Student: Which surface of the target does this binder cover? The target is a cupin domain-containing protein from Nostocales, and the binder is a minibinder of 86 residues, built from three helices.
Target sequence: MTDTNELLKTGGGVDHLSSYLFHLEALPSNQHEGGNLRGANEENWPVLVGQNGAVYLIRLEPGGVREPHWHPNAWEINYVISGSAKWVILGTQQENYTFEARKGDVVFAPQGFFHYFENASDNEELVVFIVFNSSTSEAYNDIGIVNSISLIPNDILATLFGVSPDFFNNLPKIVKPVTIVKKRSSHS
Starting design: GSEEERRMEQNVLLFLVAIYGKAKQLLAEAPNATPAQRAYALQVFEAMEKIINQMLKDYAGNPKIKKLIEEFKKEFDKIYDEFKAS

Folding the sequences together gives this model.
Amino acid sequence: MTDTNELLKTGGGVDHLSSYLFHLEALPSNQHEGGNLRGANEENWPVLVGQNGAVYLIRLEPGGVREPHWHPNAWEINYVISGSAKWVILGTQQENYTFEARKGDVVFAPQGFFHYFENASDNEELVVFIVFNSSTSEAYNDIGIVNSISLIPNDILATLFGVSPDFFNNLPKIVKPVTIVKKRSSHS
Amino acid sequence: GSEEERRMEQNVLLFLVAIYGKAKQLLAEAPNATPAQRAYALQVFEAMEKIINQMLKDYAGNPKIKKLIEEFKKEFDKIYDEFKAS
Repeated sequence: MTDTNELLKTGGGVDHLSSYLFHLEALPSNQHEGGNLRGANEENWPVLVGQNGAVYLIRLEPGGVREPHWHPNAWEINYVISGSAKWVILGTQQENYTFEARKGDVVFAPQGFFHYFENASDNEELVVFIVFNSSTSEAYNDIGIVNSISLIPNDILATLFGVSPDFFNNLPKIVKPVTIVKKRSSHS
Repeated sequence: GSEEERRMEQNVLLFLVAIYGKAKQLLAEAPNATPAQRAYALQVFEAMEKIINQMLKDYAGNPKIKKLIEEFKKEFDKIYDEFKAS
């Protein structure tokens, strides 16, 4: 029996014998420059339909950032499995809460509050387990800043940010529900 | 102070940009949406509208920021009305 973990990895998703067991770590992940995300929601775990729950696992490399985003119909609970994170939570009333969370800490993002986080370590992976009180997929549960900027005409963006129209002309358009990026070195 | 006002403007812009982009996305997807997907999109539009209206209340005492939100709401309302008509 050479590698049970590799068999589980290739068998990600709903267990073939029990619909109540989901092999989350064995899911293929969407790799991004700064990390990856995988999850279970009503689209890939049918027993979640009508249950108002979904779970995700995010891994951020050093320099990794989960873009600013918010959830129109869900709160978010985050458990730091390993590593450390710098979190920013923005309320609608000029609230800006910045703090670090480490292994064993729990971070709550209220419904409708913008938030983002980044790996606070230069040399250790950040691993966070995420719970939502909605079973819907990211297409309806996430409102992310990168996706939104990419769908706004550049002349409007230039007006909103008070910059030259040329500022946005070479900006890549990235239309995805979730964006994870990596900080560039200040020496580059 | 001007640093506090700059932070307020940045926060407001972040929400408005995110709302505008999402509204455009939902409108663009509407012709191919199933009835369930359309219902989810309506819930998202309603949540975004509540955020805009709450920001108008929160910034009622700041004429510059309030005017920014009001101009954005005009564009949001056009997109939302177009979505409802689709």

Tutor: It covers a mostly greasy surface with polar edges. On the target, W70, P72, G112 and F114 form one patch, and I145, I149, I152, L160 and F161 form another. Around them lie the acidic E42 and E43, the strand residues Q93 to N96, and Y140. The binder's helix 1 runs across both patches, helix 2 covers W70, P72 and Y140, and helix 3 adds little beyond F72 against L160. Nobody has measured binding here: the structures and the outcomes are all computed by a structure prediction model. "The reference" means the best design so far, which at first is the starting design.

Student: Trial 1 makes two mutations, R7K in helix 1 and V44K in helix 2. Does this variant bind the target more tightly than the reference does?

Tutor: No, less tightly, according to the prediction, so the reference stays. In the reference, the binder's V44 rests on the target's P72, while R7 only grazes N96. With the mutations, the model can't place either lysine confidently. V44K puts a charge where a greasy side chain met a proline, which may be what hurts, but the two mutations aren't separated.

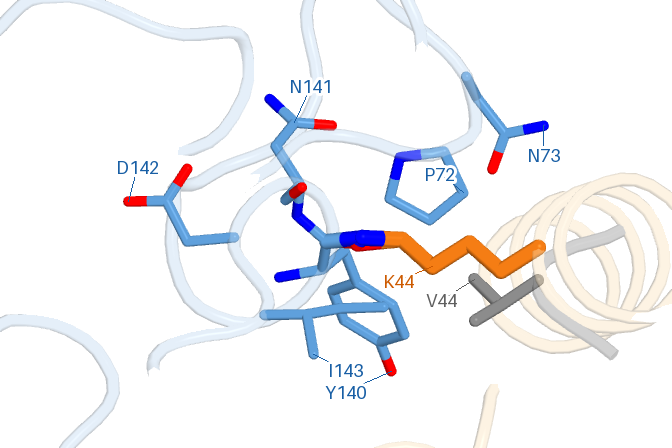
V44K in the binder, near P72, Y140 and I143 of the target, with the old side chain gray, the new one orange and the target's residues blue. Throughout, dashed lines are the polar contacts of just the one model drawn; the text counts only contacts that most of the models share.

Student: Trial 2 is a single mutation in helix 1, Q25I. What would you expect if it were applied to the binder and tested against the target?

Tutor: Expect weaker binding, likely, so the reference is unchanged. The binder's Q25 hydrogen-bonds to the target's N147 and also lies against L151. I25 has no reliable position in the model. Isoleucine could suit L151, but its side chain can't hydrogen-bond, so N147 probably loses its polar partner.

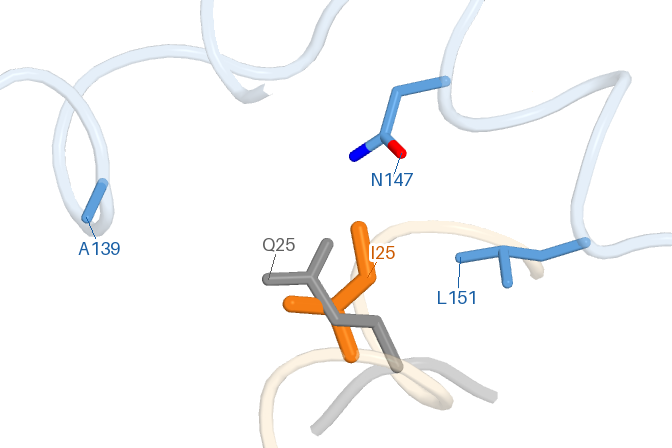
Q25I in the binder, near A139, N147 and L151 of the target.

Student: Trial 3 pairs L13S with A18V, both in helix 1. Were the binder to carry them, how would it fare against the target relative to the reference?

Tutor: Likely worse than the reference, which is kept. L13 sits on the target's L160. A18 lies against F114, and its backbone hydrogen-bonds to S148. Neither S13 nor V18 is placed with confidence. Serine is small and polar, a poor match for a leucine, and valine is bulkier than alanine; either could be at fault, and this trial can't say which.

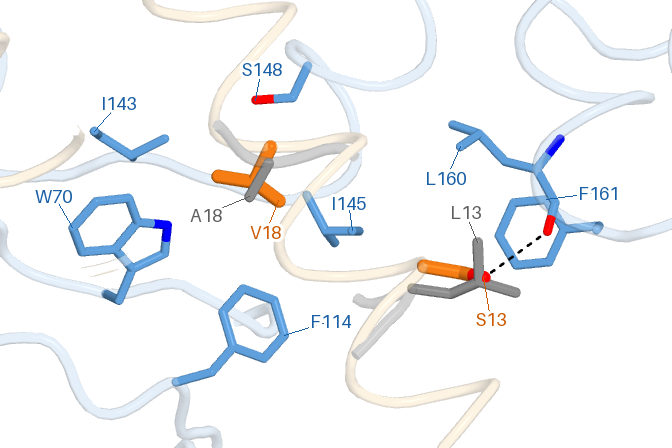
L13S and A18V in the binder, near F114, S148, L160 and F161 of the target.

Student: Trial 4 is Y40R, in helix 2. Does that variant bind more tightly than the reference?

Tutor: Yes, far more tightly, the model predicts, and it becomes the new reference. Y40 hydrogen-bonds to the target's E42 and packs against T136 and Y140. R40 keeps the packing and forms a salt bridge with E42. Nearby, the backbone of the binder's Q43 now hydrogen-bonds to N73, and V44 reaches Y140. The likely reason is charge: a positive side chain suits an acidic residue.

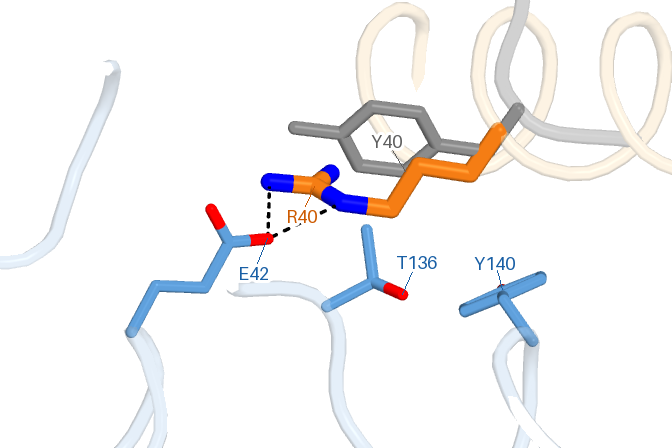
Y40R in the binder, near E42, T136 and Y140 of the target.

Student: Trial 5 returns to helix 1 with L13Q and V17H together. What would you expect from testing them against the target?

Tutor: Expect much weaker binding, probably; the reference holds. L13 packs on the target's L160 and F161, and V17 on I145 and I152. The model gives no dependable position for Q13 or H17. Two polar side chains in a greasy patch are a plausible cause, though their shares can't be split.

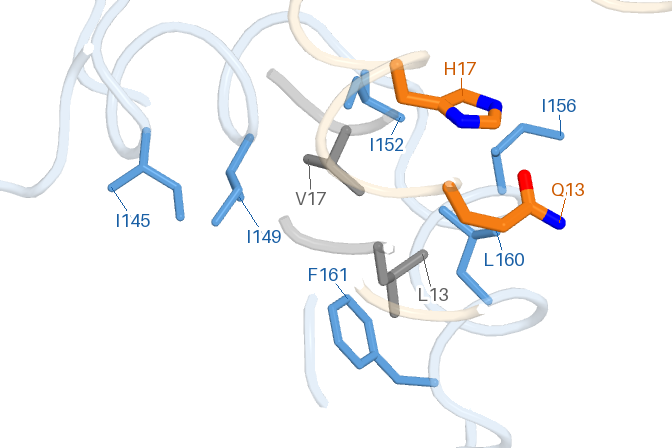
L13Q and V17H in the binder, near I145, I152, L160 and F161 of the target.

Student: Trial 6 is I51H, in helix 2. How would a binder carrying it compare with the reference?

Tutor: Likely better than the reference, so it's carried forward. I51 packs on the target's W70; H51 still does, and meets G112 too. One contact goes elsewhere: the binder's N11 no longer hydrogen-bonds to the backbone of Q94. Histidine's aromatic ring may suit the tryptophan while tolerating more polar surroundings than isoleucine does.

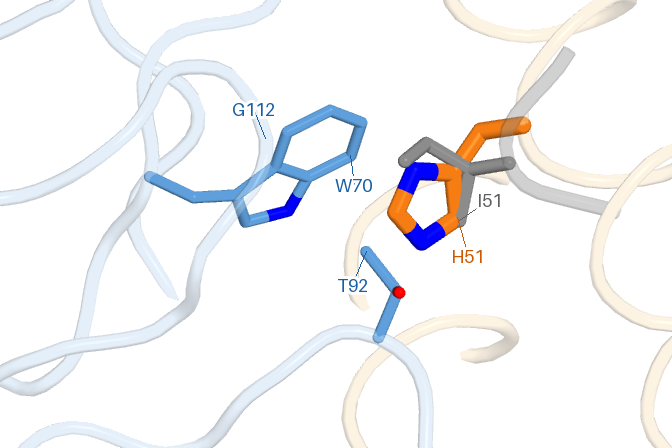
I51H in the binder, near W70, T92 and G112 of the target.

Student: Trial 7 trims two side chains, with M8A in helix 1 and A47G in helix 2. Does this variant bind more tightly than the reference?

Tutor: Yes, more tightly, by the model's estimate, and both mutations are kept. Their own contacts shrink, however. M8 packs on the target's Q94, which A8 only just reaches, and A47 packs on P72, where G47 makes slight contact with P72 and N73. Elsewhere, N11 gains a hydrogen bond to the backbone of Q93 and F15 meets G112, while K22 loses its bond to the backbone of D142. These mixed changes don't clearly explain the gain, and neither mutation can claim it.

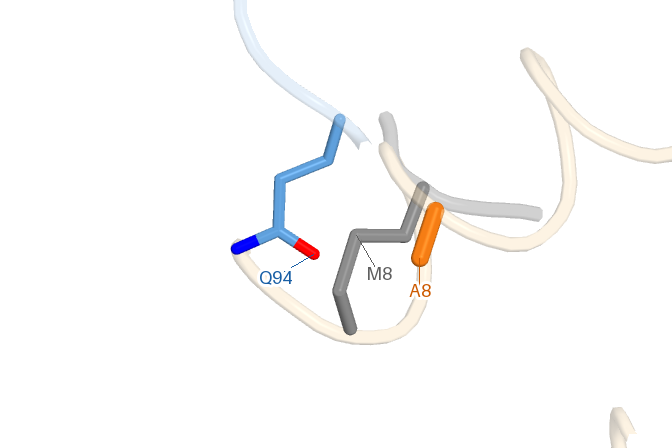
M8A in the binder, near Q94 of the target.

Student: Trial 8 combines I19F in helix 1 with Y59E in helix 2. What would you expect of the pair?

Tutor: Expect much weaker binding, likely, and no change of reference. F19 packs on the target's W70 just as I19 does. Y59 packs on Q93, whereas E59 makes only light contact with T92, Q93 and Q94. The binder's M48 gains W70, but N11 loses its hydrogen bond to Q93 and F15 loses G112. Swapping a large aromatic ring for a smaller charged side chain at 59 may contribute, but the mutations were tried only together.

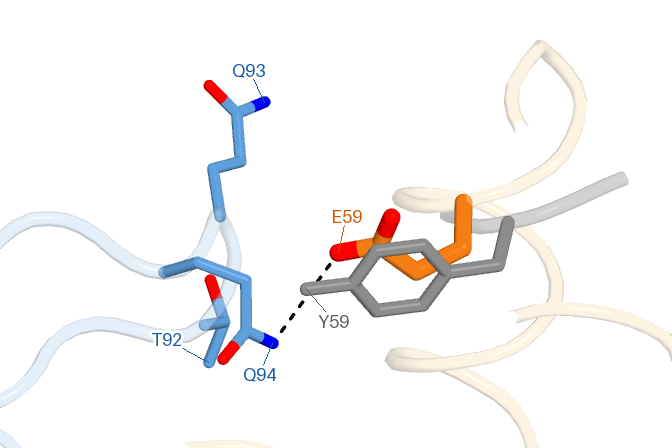
Y59E in the binder, near T92, Q93 and Q94 of the target.

Student: Trial 9 is E4T, near the start of helix 1. How would it fare relative to the reference?

Tutor: Likely on par with the reference, which stays in place. E4 and T4 both pack on the target's Q94. The contact survives the loss of the negative charge, so that charge probably matters little here.

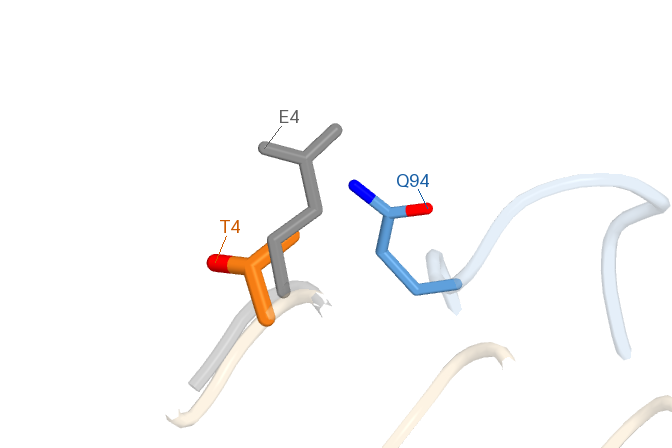
E4T in the binder, near Q94 of the target.

Student: Trial 10 is K24N, also in helix 1. Does it make the binder hold the target more tightly?

Tutor: No, just as tightly, as far as the model can tell, so the reference remains. Neither K24 nor N24 keeps a steady contact with the target, which fits the flat result.

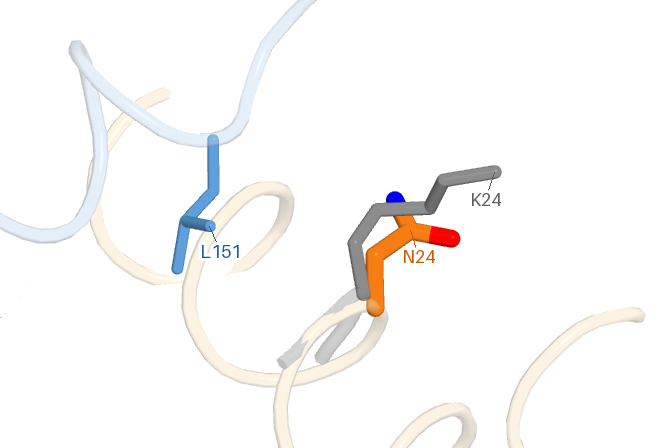
K24N in the binder, near L151 of the target.

Student: Trial 11 joins K22L in helix 1 to D58N in helix 2. What would you expect against the target?

Tutor: Expect much weaker binding, probably, so neither is adopted. K22's side chain hydrogen-bonds to the backbone of the target's A139 and packs on I143, while its own backbone bonds to S148. D58 packs on Q93. Both replacements lack a trustworthy position. Leucine's side chain can't hydrogen-bond, a likely part of the loss, but D58N came along and could share the blame.

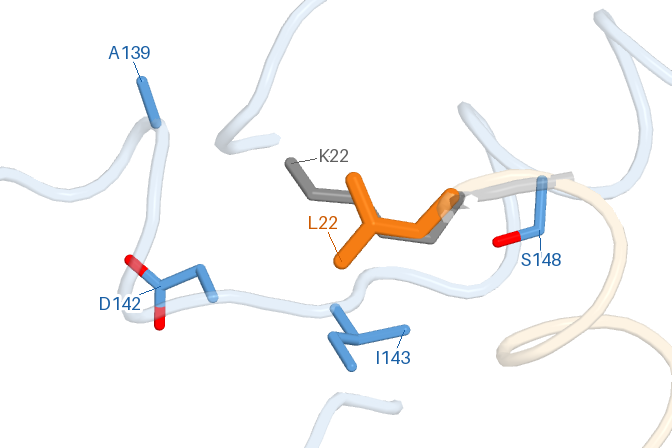
K22L in the binder, near A139, D142, I143 and S148 of the target.

Student: Trial 12 is E4K in helix 1 with A41M in helix 2. How would a binder with both compare with the reference?

Tutor: Likely on par with it, so the reference stands. K4 still packs on the target's Q94 and adds a salt bridge with E95. M41 packs on Y140, which A41 merely grazes. Against that, N11 loses its hydrogen bond to the backbone of Q93. The gains and the loss may offset each other.

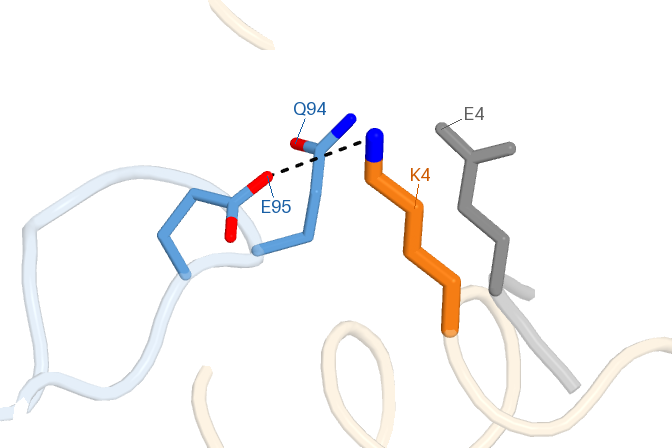
E4K in the binder, near Q94 and E95 of the target.

Student: Trial 13 is L14W, in helix 1. Does the variant bind more tightly than the reference?

Tutor: No, about equally tightly, in the prediction; the reference is retained. L14 packs on the target's F114 and I145, while W14 packs on I145 and F161. One greasy contact replaces another, which may be why little changes.

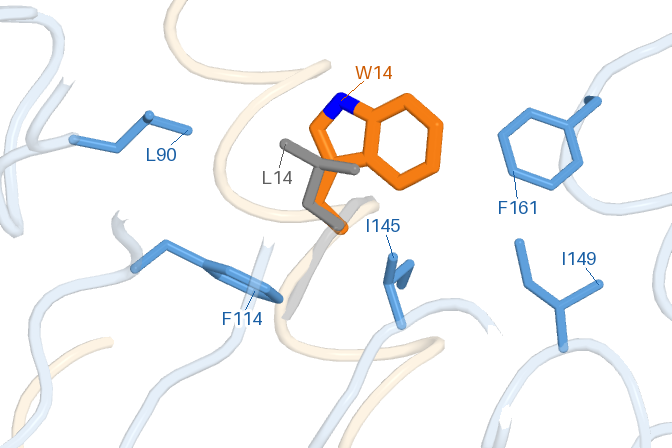
L14W in the binder, near F114, I145 and F161 of the target.

Student: Trial 14 makes two mutations in helix 1, F15Y and A18S. What would you expect?

Tutor: Expect stronger binding, probably, and a new reference with both mutations. F15 packs on the target's W70, T92, G112 and F114. Y15 gives up T92 but keeps the rest, and its side chain hydrogen-bonds to the backbone of G112 and F114. S18 keeps A18's packing on F114 and backbone bond to S148, and adds a hydrogen bond to W70. K22 also regains its bond to the backbone of D142. Each mutation adds a hydroxyl that finds a partner, a likely reason for the gain, though their shares are unknown.

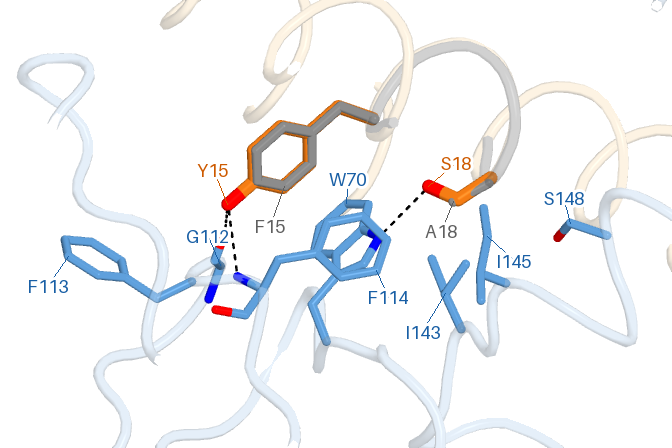
F15Y and A18S in the binder, near W70, G112, F114 and S148 of the target.

Student: Trial 15 is V17I, in helix 1. How would it fare relative to the reference?

Tutor: Likely on par with the reference, which is unchanged. V17 packs on the target's I152 and F161, and I17 adds L160. The side chain stays greasy, and the extra contact brings no clear predicted benefit.

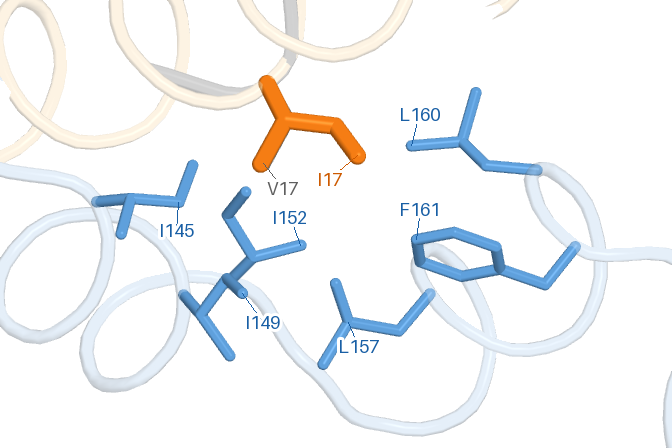
V17I in the binder, near I152, L160 and F161 of the target.

Student: Which design is the best overall, then?

Tutor: The one from trial 14, which carries M8A, F15Y, A18S, Y40R, A47G and I51H. It is predicted to bind far better than the starting design.
Final design: GSEEERRAEQNVLLYLVSIYGKAKQLLAEAPNATPAQRARALQVFEGMEKHINQMLKDYAGNPKIKKLIEEFKKEFDKIYDEFKAS

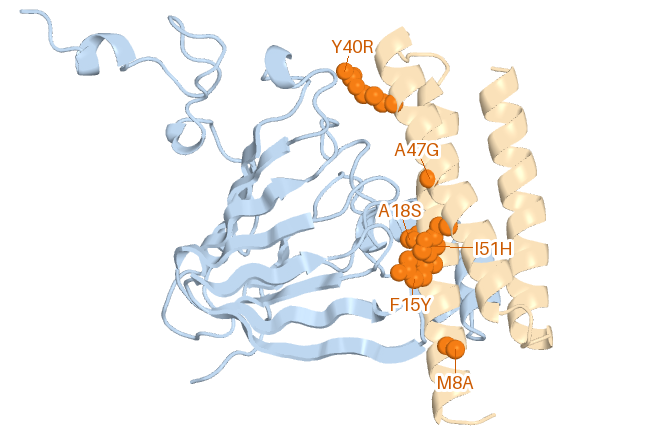
The whole final complex, with the target pale blue, the binder pale orange and the side chains that differ from the starting design as orange spheres.

Student: What does this target want from a binder?

Tutor: The predictions favor a greasy stretch of helix 1, with L13, L14 and V17 facing I145, I152, L160 and F161. Tryptophan at 14 and isoleucine at 17 are tolerated. Polar replacements at 13 fared badly both times, though always beside a second mutation, so avoiding them is sensible rather than proven.

Around W70, G112 and F114, they favor side chains that pair packing with some polarity: Y15, S18 and H51. H51 earned its place alone; Y15 and S18 arrived together.

At the polar edges, the clearest lesson is position 40, where arginine facing E42 gives a large predicted gain by itself. Q25 should keep its partner N147, since isoleucine alone did worse there. K22, which bonds to the backbone of A139 and D142, also looks worth keeping, as do V44, D58 and Y59, but the evidence against changing those four comes from paired mutations.

Small residues at 8 and 47 are favored as a pair, for reasons the contacts don't show. Positions 4 and 24 look forgiving, so they're poor places to seek large gains.